User: Which surface of the target does this minibinder cover? The target is a FAD-containing sensors of blue-light domain protein from Stenotrophomonas maltophilia.

Target: MLHAFAYSSHMSAGLSDETLRQIVSGSAAFNRRVDVTGALLVDGQRFFQYIEGPPDGLEAVRRRIQDSRSHAAVTPVLDMAIGARAVPYWAMTRIETGQIVVSGLVNARWDEFGHSVPGMDQLVGLLRPHFPRIGTVEPPRAPA

Starting binder: SKELMKIFKKFSKGLSKKEKKEFKKLLFKFASQIKSGKASQEEIYKTILQIQDVLGDRMLDQEYSNKLLEETAKAANQ

A model of the two together, with the target as the first chain:
Amino acid sequence: MLHAFAYSSHMSAGLSDETLRQIVSGSAAFNRRVDVTGALLVDGQRFFQYIEGPPDGLEAVRRRIQDSRSHAAVTPVLDMAIGARAVPYWAMTRIETGQIVVSGLVNARWDEFGHSVPGMDQLVGLLRPHFPRIGTVEPPRAPA
Amino acid sequence: SKELMKIFKKFSKGLSKKEKKEFKKLLFKFASQIKSGKASQEEIYKTILQIQDVLGDRMLDQEYSNKLLEETAKAANQ
């Protein structure tokens, strides 16, 4: 039983690159303990984060996100059950991106539409170039 | 195999003796999962997460982590 959660938020002023590295390191360590995978997109002003895993693990991670002083104005875009992990390679990874990309994700359609969730397809398309090429096994798409 | 041992030696530099033993086990497990073609994606990602746990912050560097996994998968399919 897997769930997915995604949100945008505003980065706290003055976050250094080293502080951001420590946040990602701590998130990766925590997420491994609760079987959560995900990615954190950073555009210099905002976070856009996608996480997935068992519901109890996700709830623990969501509380940690809500309590973090690294950002404010946490605005969820996705909170749904999924059939398979979309990004099964990282407990957490940082991806540097631009404000147009994050705005595109925030403004995407995150409800089911036809056979897909268009925001999810857009996100996976952005993440796929970062995936390790490990042969015949690819992450399945999250089914509706 | 010889290729897997080369990869192990390349990526294990600076690990403790205990960490090297665990990393070697996980690396060979990952290679076996890829070679078999029968491991589920969930089995493979859990092995990857265990490798991340042993190697720690090194695996946050995407080029480092992808190189490790890609070289190992290539060696497994030789």

Model: It covers the target's helix from R21 to R32, the region from P88 to T93, and the stretch from H130 to V137, mainly using its own helices 3 and 4 and the loop between them. All structures and outcomes here are computed, and none is measured.

User: The first step is A73→K in binder helix 4, where alanine rests against target I134. What happens?

Model: Predicted binding is sharply reduced, and the binder cannot be placed reliably. A long, charged side chain probably fits poorly against isoleucine.

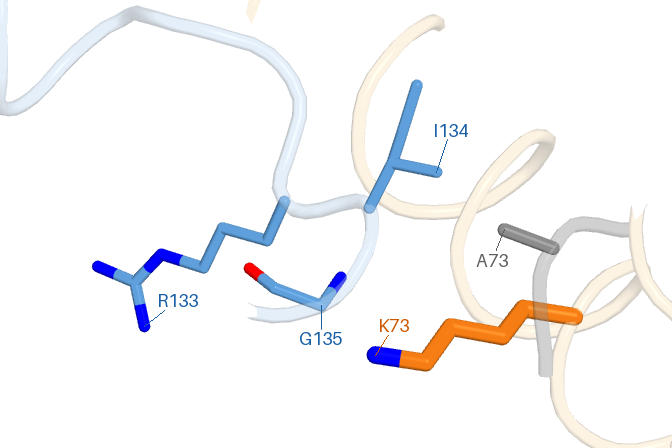
A73→K near target R133, I134 and G135, with the old side chain gray, the new one orange and target residues blue. Each close-up shows one of several predicted models, with close polar atoms joined by dashes; the text counts only contacts that most of the models share.

User: What about A73→M, at the same contact with I134?

Model: This is computed to be very unfavorable. Methionine reaches target R133 and I134, but it is uncharged, so size is the likely problem both swaps share.

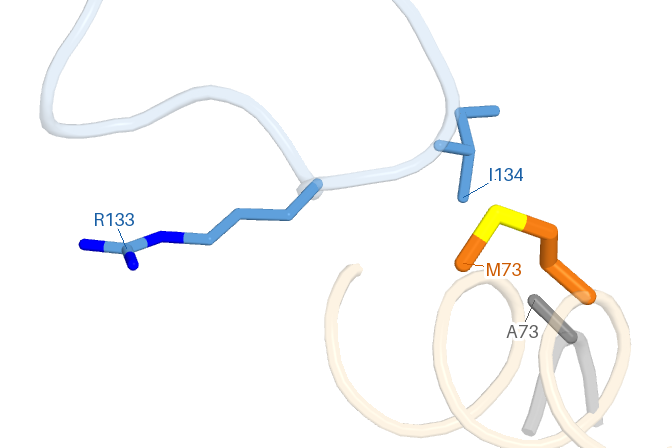
A73→M with target R133 and I134.

User: Binder E70, in helix 4, lies against target P132 and R133, with a salt bridge and a backbone hydrogen bond to R133. How does E70→R fare?

Model: The modelled interaction gets much weaker, with no dependable pose. Two arginines plausibly repel where opposite charges had paired.

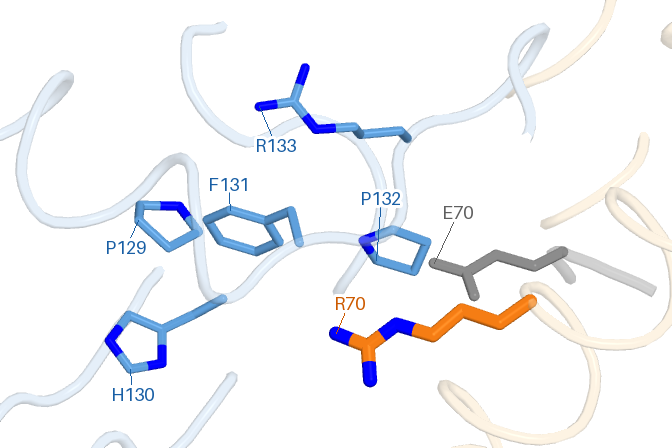
E70→R beside target P129 through R133.

User: Now K46→G, I48→F and A73→D together. In helix 3, K46 grazes target D35 and I48 contacts target Y89, while A73 meets I134.

Model: The combination is predicted to be strongly deleterious, and its placement is uncertain. Glycine can destabilize a helix and the other swaps add bulk, but their effects cannot be separated.

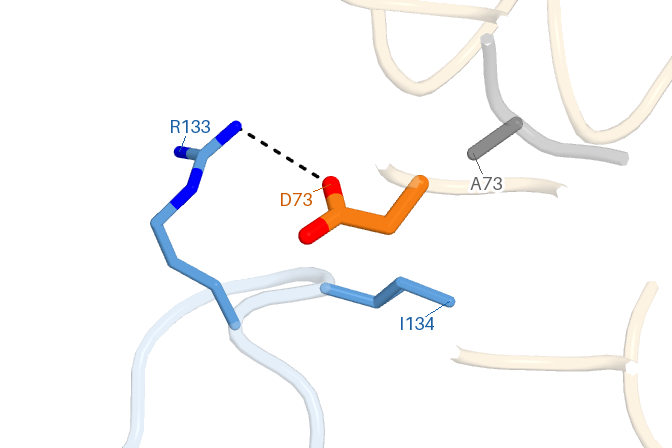
A73→D near target R133 and I134.

User: In the binder's loop, D57 forms a salt bridge with target R21 and a hydrogen bond with target S25. And D57→F?

Model: That variant is predicted to bind far worse. Phenylalanine only brushes R21 and can make neither polar bond, which probably explains the drop.

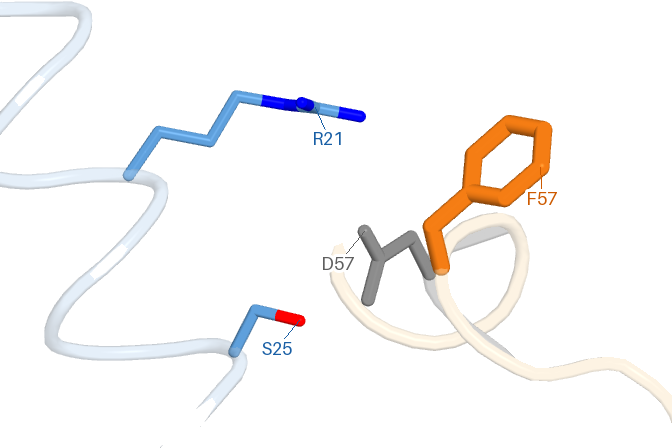
D57→F with target R21 and S25.

User: What of I34→V, L60→K and E70→T? Helix 2's I34 touches target I134, the loop's L60 touches target S25, and E70 pairs with R133.

Model: Predicted binding is greatly reduced, and no trustworthy pose emerges. Losing E70's charge may contribute, though any of the swaps could be responsible.

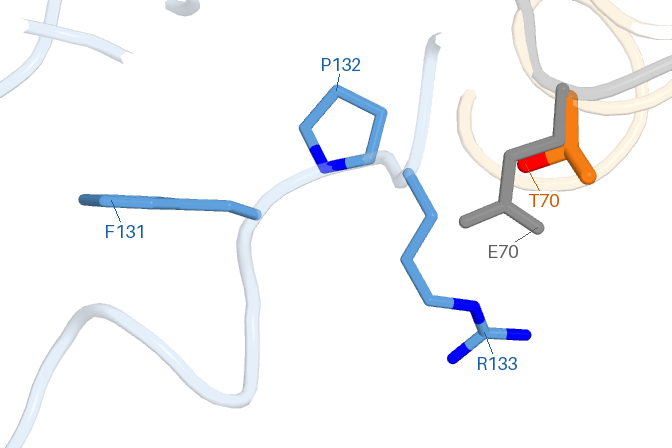
E70→T, laid onto the earlier design's pose, near target F131, P132 and R133.

User: Next come Q52→Y, L60→Y and Q62→N. Helix 3's Q52 hydrogen-bonds to the backbone of target Y89 and A91, L60 meets S25, and helix 4's Q62 hydrogen-bonds to target T93 and H130.

Model: Together they are computed to be highly unfavorable. Y52 trades its bonds for contact with target W90, Y60 bonds to the S25 backbone, and N62 keeps only T93. Binder Y45 also shifts its packing from target R85 to Y89. Lost hydrogen bonds may matter, but no swap is isolated.

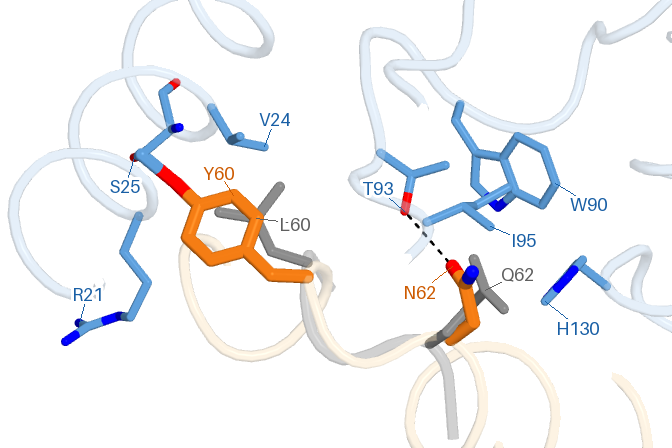
L60→Y and Q62→N among target R21, V24, S25, W90, T93, I95 and H130.

User: Binder N77, at the end of helix 4, has no steady target contact. What does N77→R do?

Model: The modelled interaction gets stronger, so this becomes the working design. Arginine hydrogen-bonds to the backbone of target I134, apparently spanning a gap too wide for asparagine.

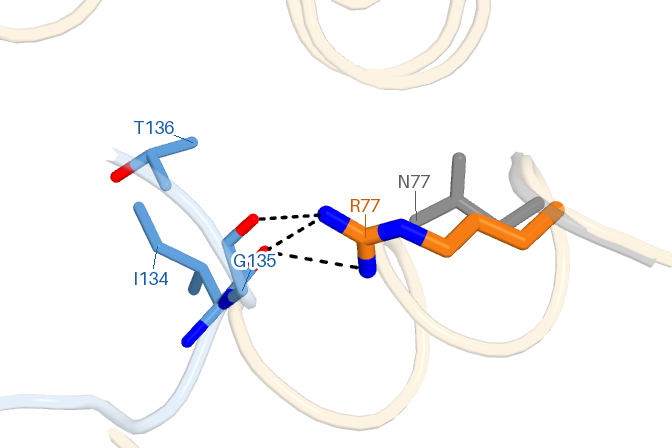
N77→R beside target I134, G135 and T136.

User: In helix 4, N66 bonds to the backbone of target H130 and rests against P132. How about N66→L?

Model: Predicted binding falls steeply. Leucine contacts target W90 and P132 but cannot make the hydrogen bond, a likely cause. Binder Q62 also stops packing against H130 and bonds to the backbone of target R94.

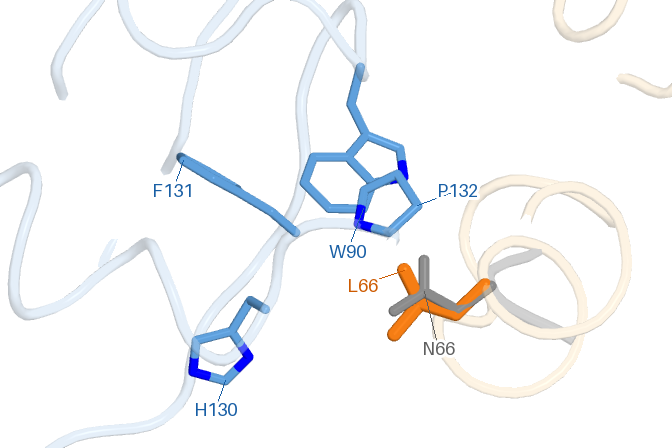
N66→L with target W90, H130, F131 and P132.

User: And Q62→L, replacing the glutamine that bonds to target T93 and H130?

Model: It is predicted to be beneficial and joins R77 in the working design. Leucine nestles against target W90 and H130. Nonpolar contact with these rings seems worth more than the hydrogen bonds it gives up.

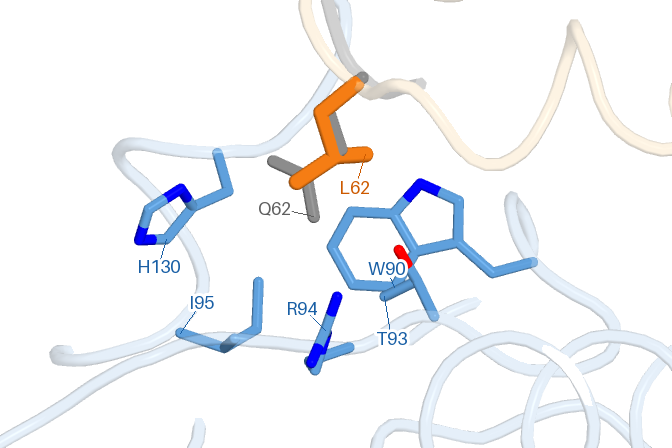
Q62→L among target W90, T93, R94, I95 and H130.

User: What does N66→M do at the contact with the H130 backbone and P132?

Model: The variant is predicted to bind worse and is set aside. Methionine touches both target residues but, like leucine, lacks the backbone bond, suggesting that packing cannot replace it.

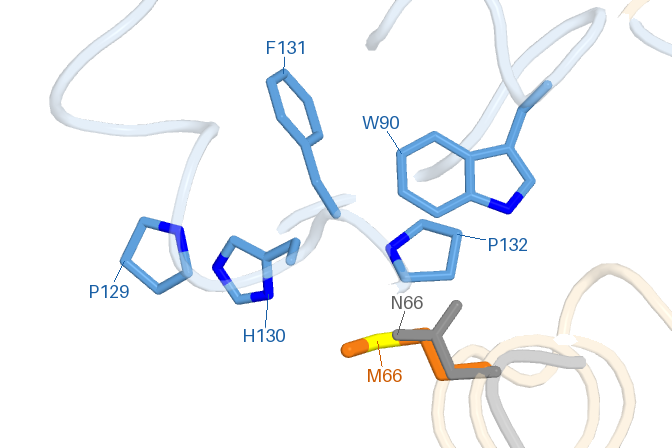
N66→M near target W90 and P129 through P132.

User: The next step combines Q41→K, Q52→E and R58→Q. Helix 3's Q41 touches target P88, Q52 bonds to the Y89 backbone, and the loop's R58 has no steady contact.

Model: Predicted binding is improved, and all three enter the working design. K41 lies against target V137, E52 skims target R32 and Y89 through A91, and Q58 remains unengaged, while binder L49 loses A91. Less positive charge near the target's arginines might help, but the contacts don't explain the gain or single out a swap.

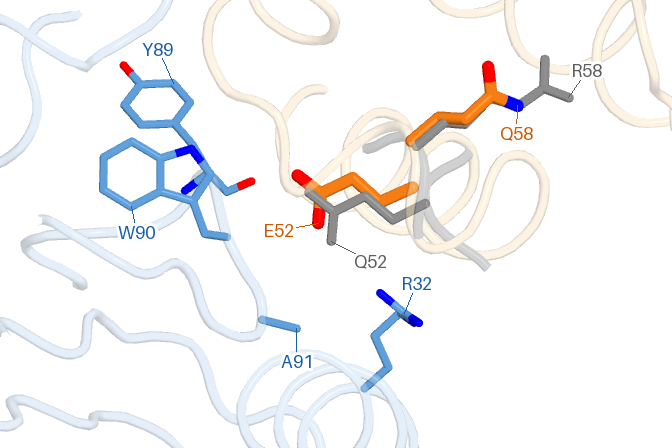
Q52→E and R58→Q, with target R32, Y89, W90 and A91.

User: Helix 3's D53 touches target R32 and forms a salt bridge with it. What about D53→Q?

Model: The swap is predicted to be neutral, and the working design keeps D53. Glutamine still leans on R32, so the charge pair appears dispensable.

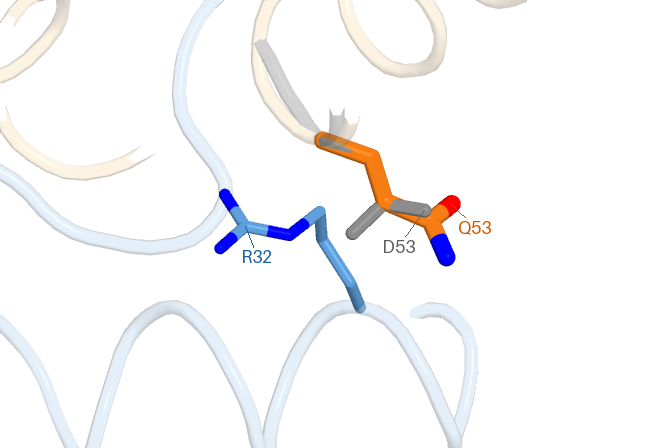
D53→Q with target R32.

User: Now I34→V, L49→H and N66→H. I34 grazes target I134 and T136, helix 3's L49 contacts target T37 and W90, and N66 bonds to the H130 backbone.

Model: The modelled interaction gets far weaker. V34 still grazes I134 and H66 keeps the backbone bond. H49 keeps T37 and bonds to the backbone of target P88 but leaves W90, and binder D57 loses its bridge to R21. Either loss could contribute.

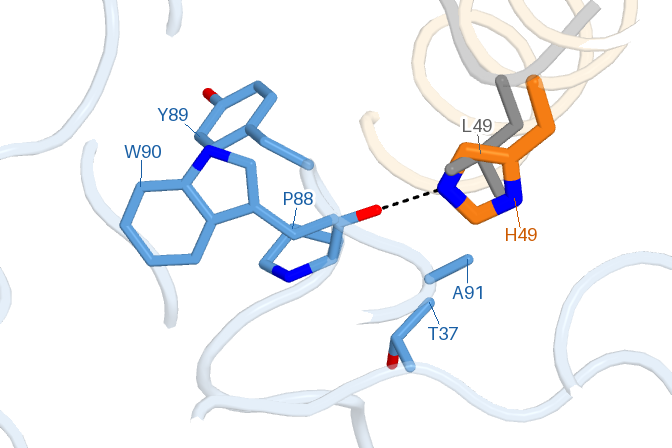
L49→H among target T37 and P88 through A91.

User: What about S12→I, F30→Y and E52→Q? Helix 1's S12 has no steady contact, helix 2's F30 sits against target I134, and E52 skims R32 and Y89 through A91.

Model: This set is computed to be unfavorable. I12 stays unengaged, Y30 only brushes I134, and Q52 regains its bond to the Y89 backbone. Looser packing or the lost negative charge might be responsible.

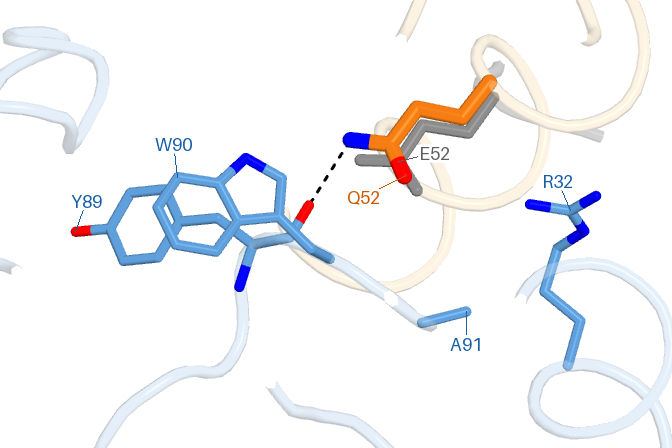
E52→Q near target R32, Y89, W90 and A91.

User: In the working design, E70 touches target P132 and R133 and bonds to the R133 backbone. How does E70→F do?

Model: Predicted binding is reduced. Phenylalanine lies against R133, but the P132 contact and hydrogen bond vanish, which likely accounts for it.

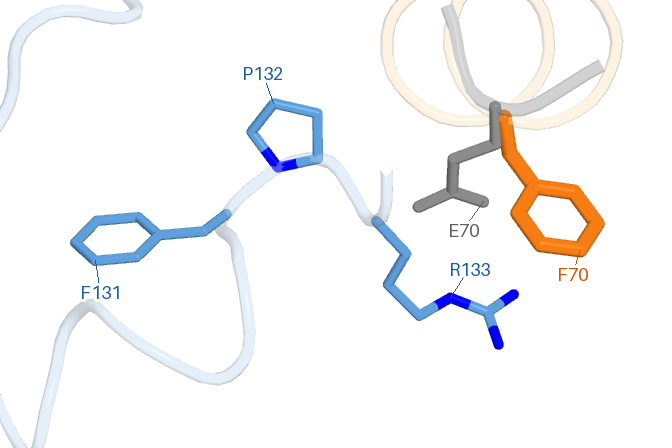
E70→F beside target F131, P132 and R133.

User: And R77→K, where arginine bonds to the backbone of target I134?

Model: Predicted binding is essentially unchanged, and R77 stays. Lysine merely skims target I134 and G135, so length or positive charge may matter more than that particular bond.

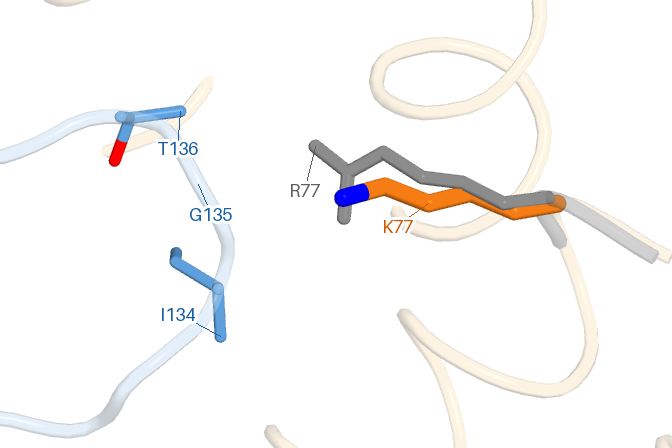
R77→K near target I134, G135 and T136.

User: What does N66→M do in the current working design, where N66 still bonds to the H130 backbone and touches P132?

Model: It is predicted to be deleterious here too. Methionine contacts target H130 and P132 without the hydrogen bond, again pointing to that bond's value.

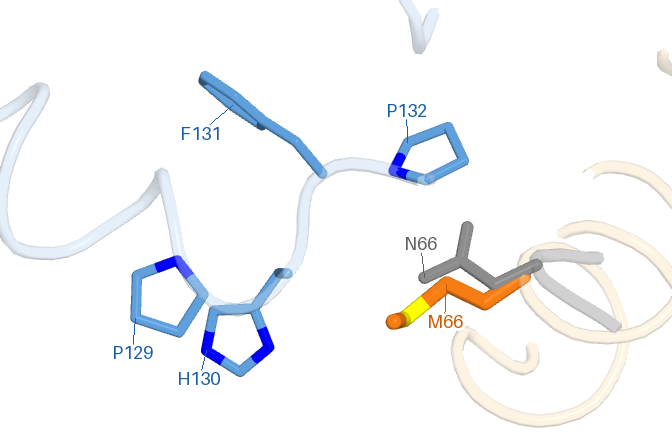
N66→M with target P129 through P132.

User: Which design comes out best, and what does this target want?

Model: The best carries Q41→K, Q52→E, R58→Q, Q62→L and N77→R. It is predicted to bind far better than the start, with a confidently modelled interface.

Final binder: SKELMKIFKKFSKGLSKKEKKEFKKLLFKFASQIKSGKASKEEIYKTILQIEDVLGDQMLDLEYSNKLLEETAKAARQ

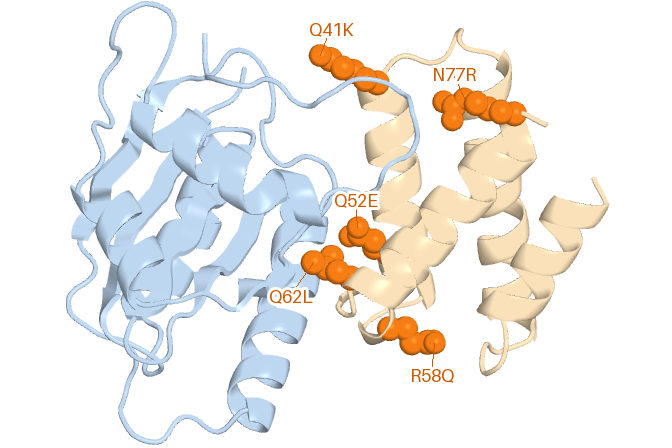
The final complex, with the target pale blue, the binder pale orange and side chains that differ from the start as orange spheres.

Along target H130 to I134, the predictions favor a binder helix offering leucine at 62 against W90 and H130, asparagine at 66 for the H130 backbone, glutamate at 70 by R133, small alanine at 73 against I134, and a long basic side chain at 77. They also favor aspartate at binder 57, facing target R21 and S25, while 53 accepts either aspartate or glutamine.

Binder F30, Y45, L49, L60 and L69 supply further packing, though none is tested alone, and K41, E52 and Q58 are supported only as a group. The predictions argue against bulk at 73, nonpolar replacements at 66, arginine or phenylalanine at 70, and phenylalanine at 57.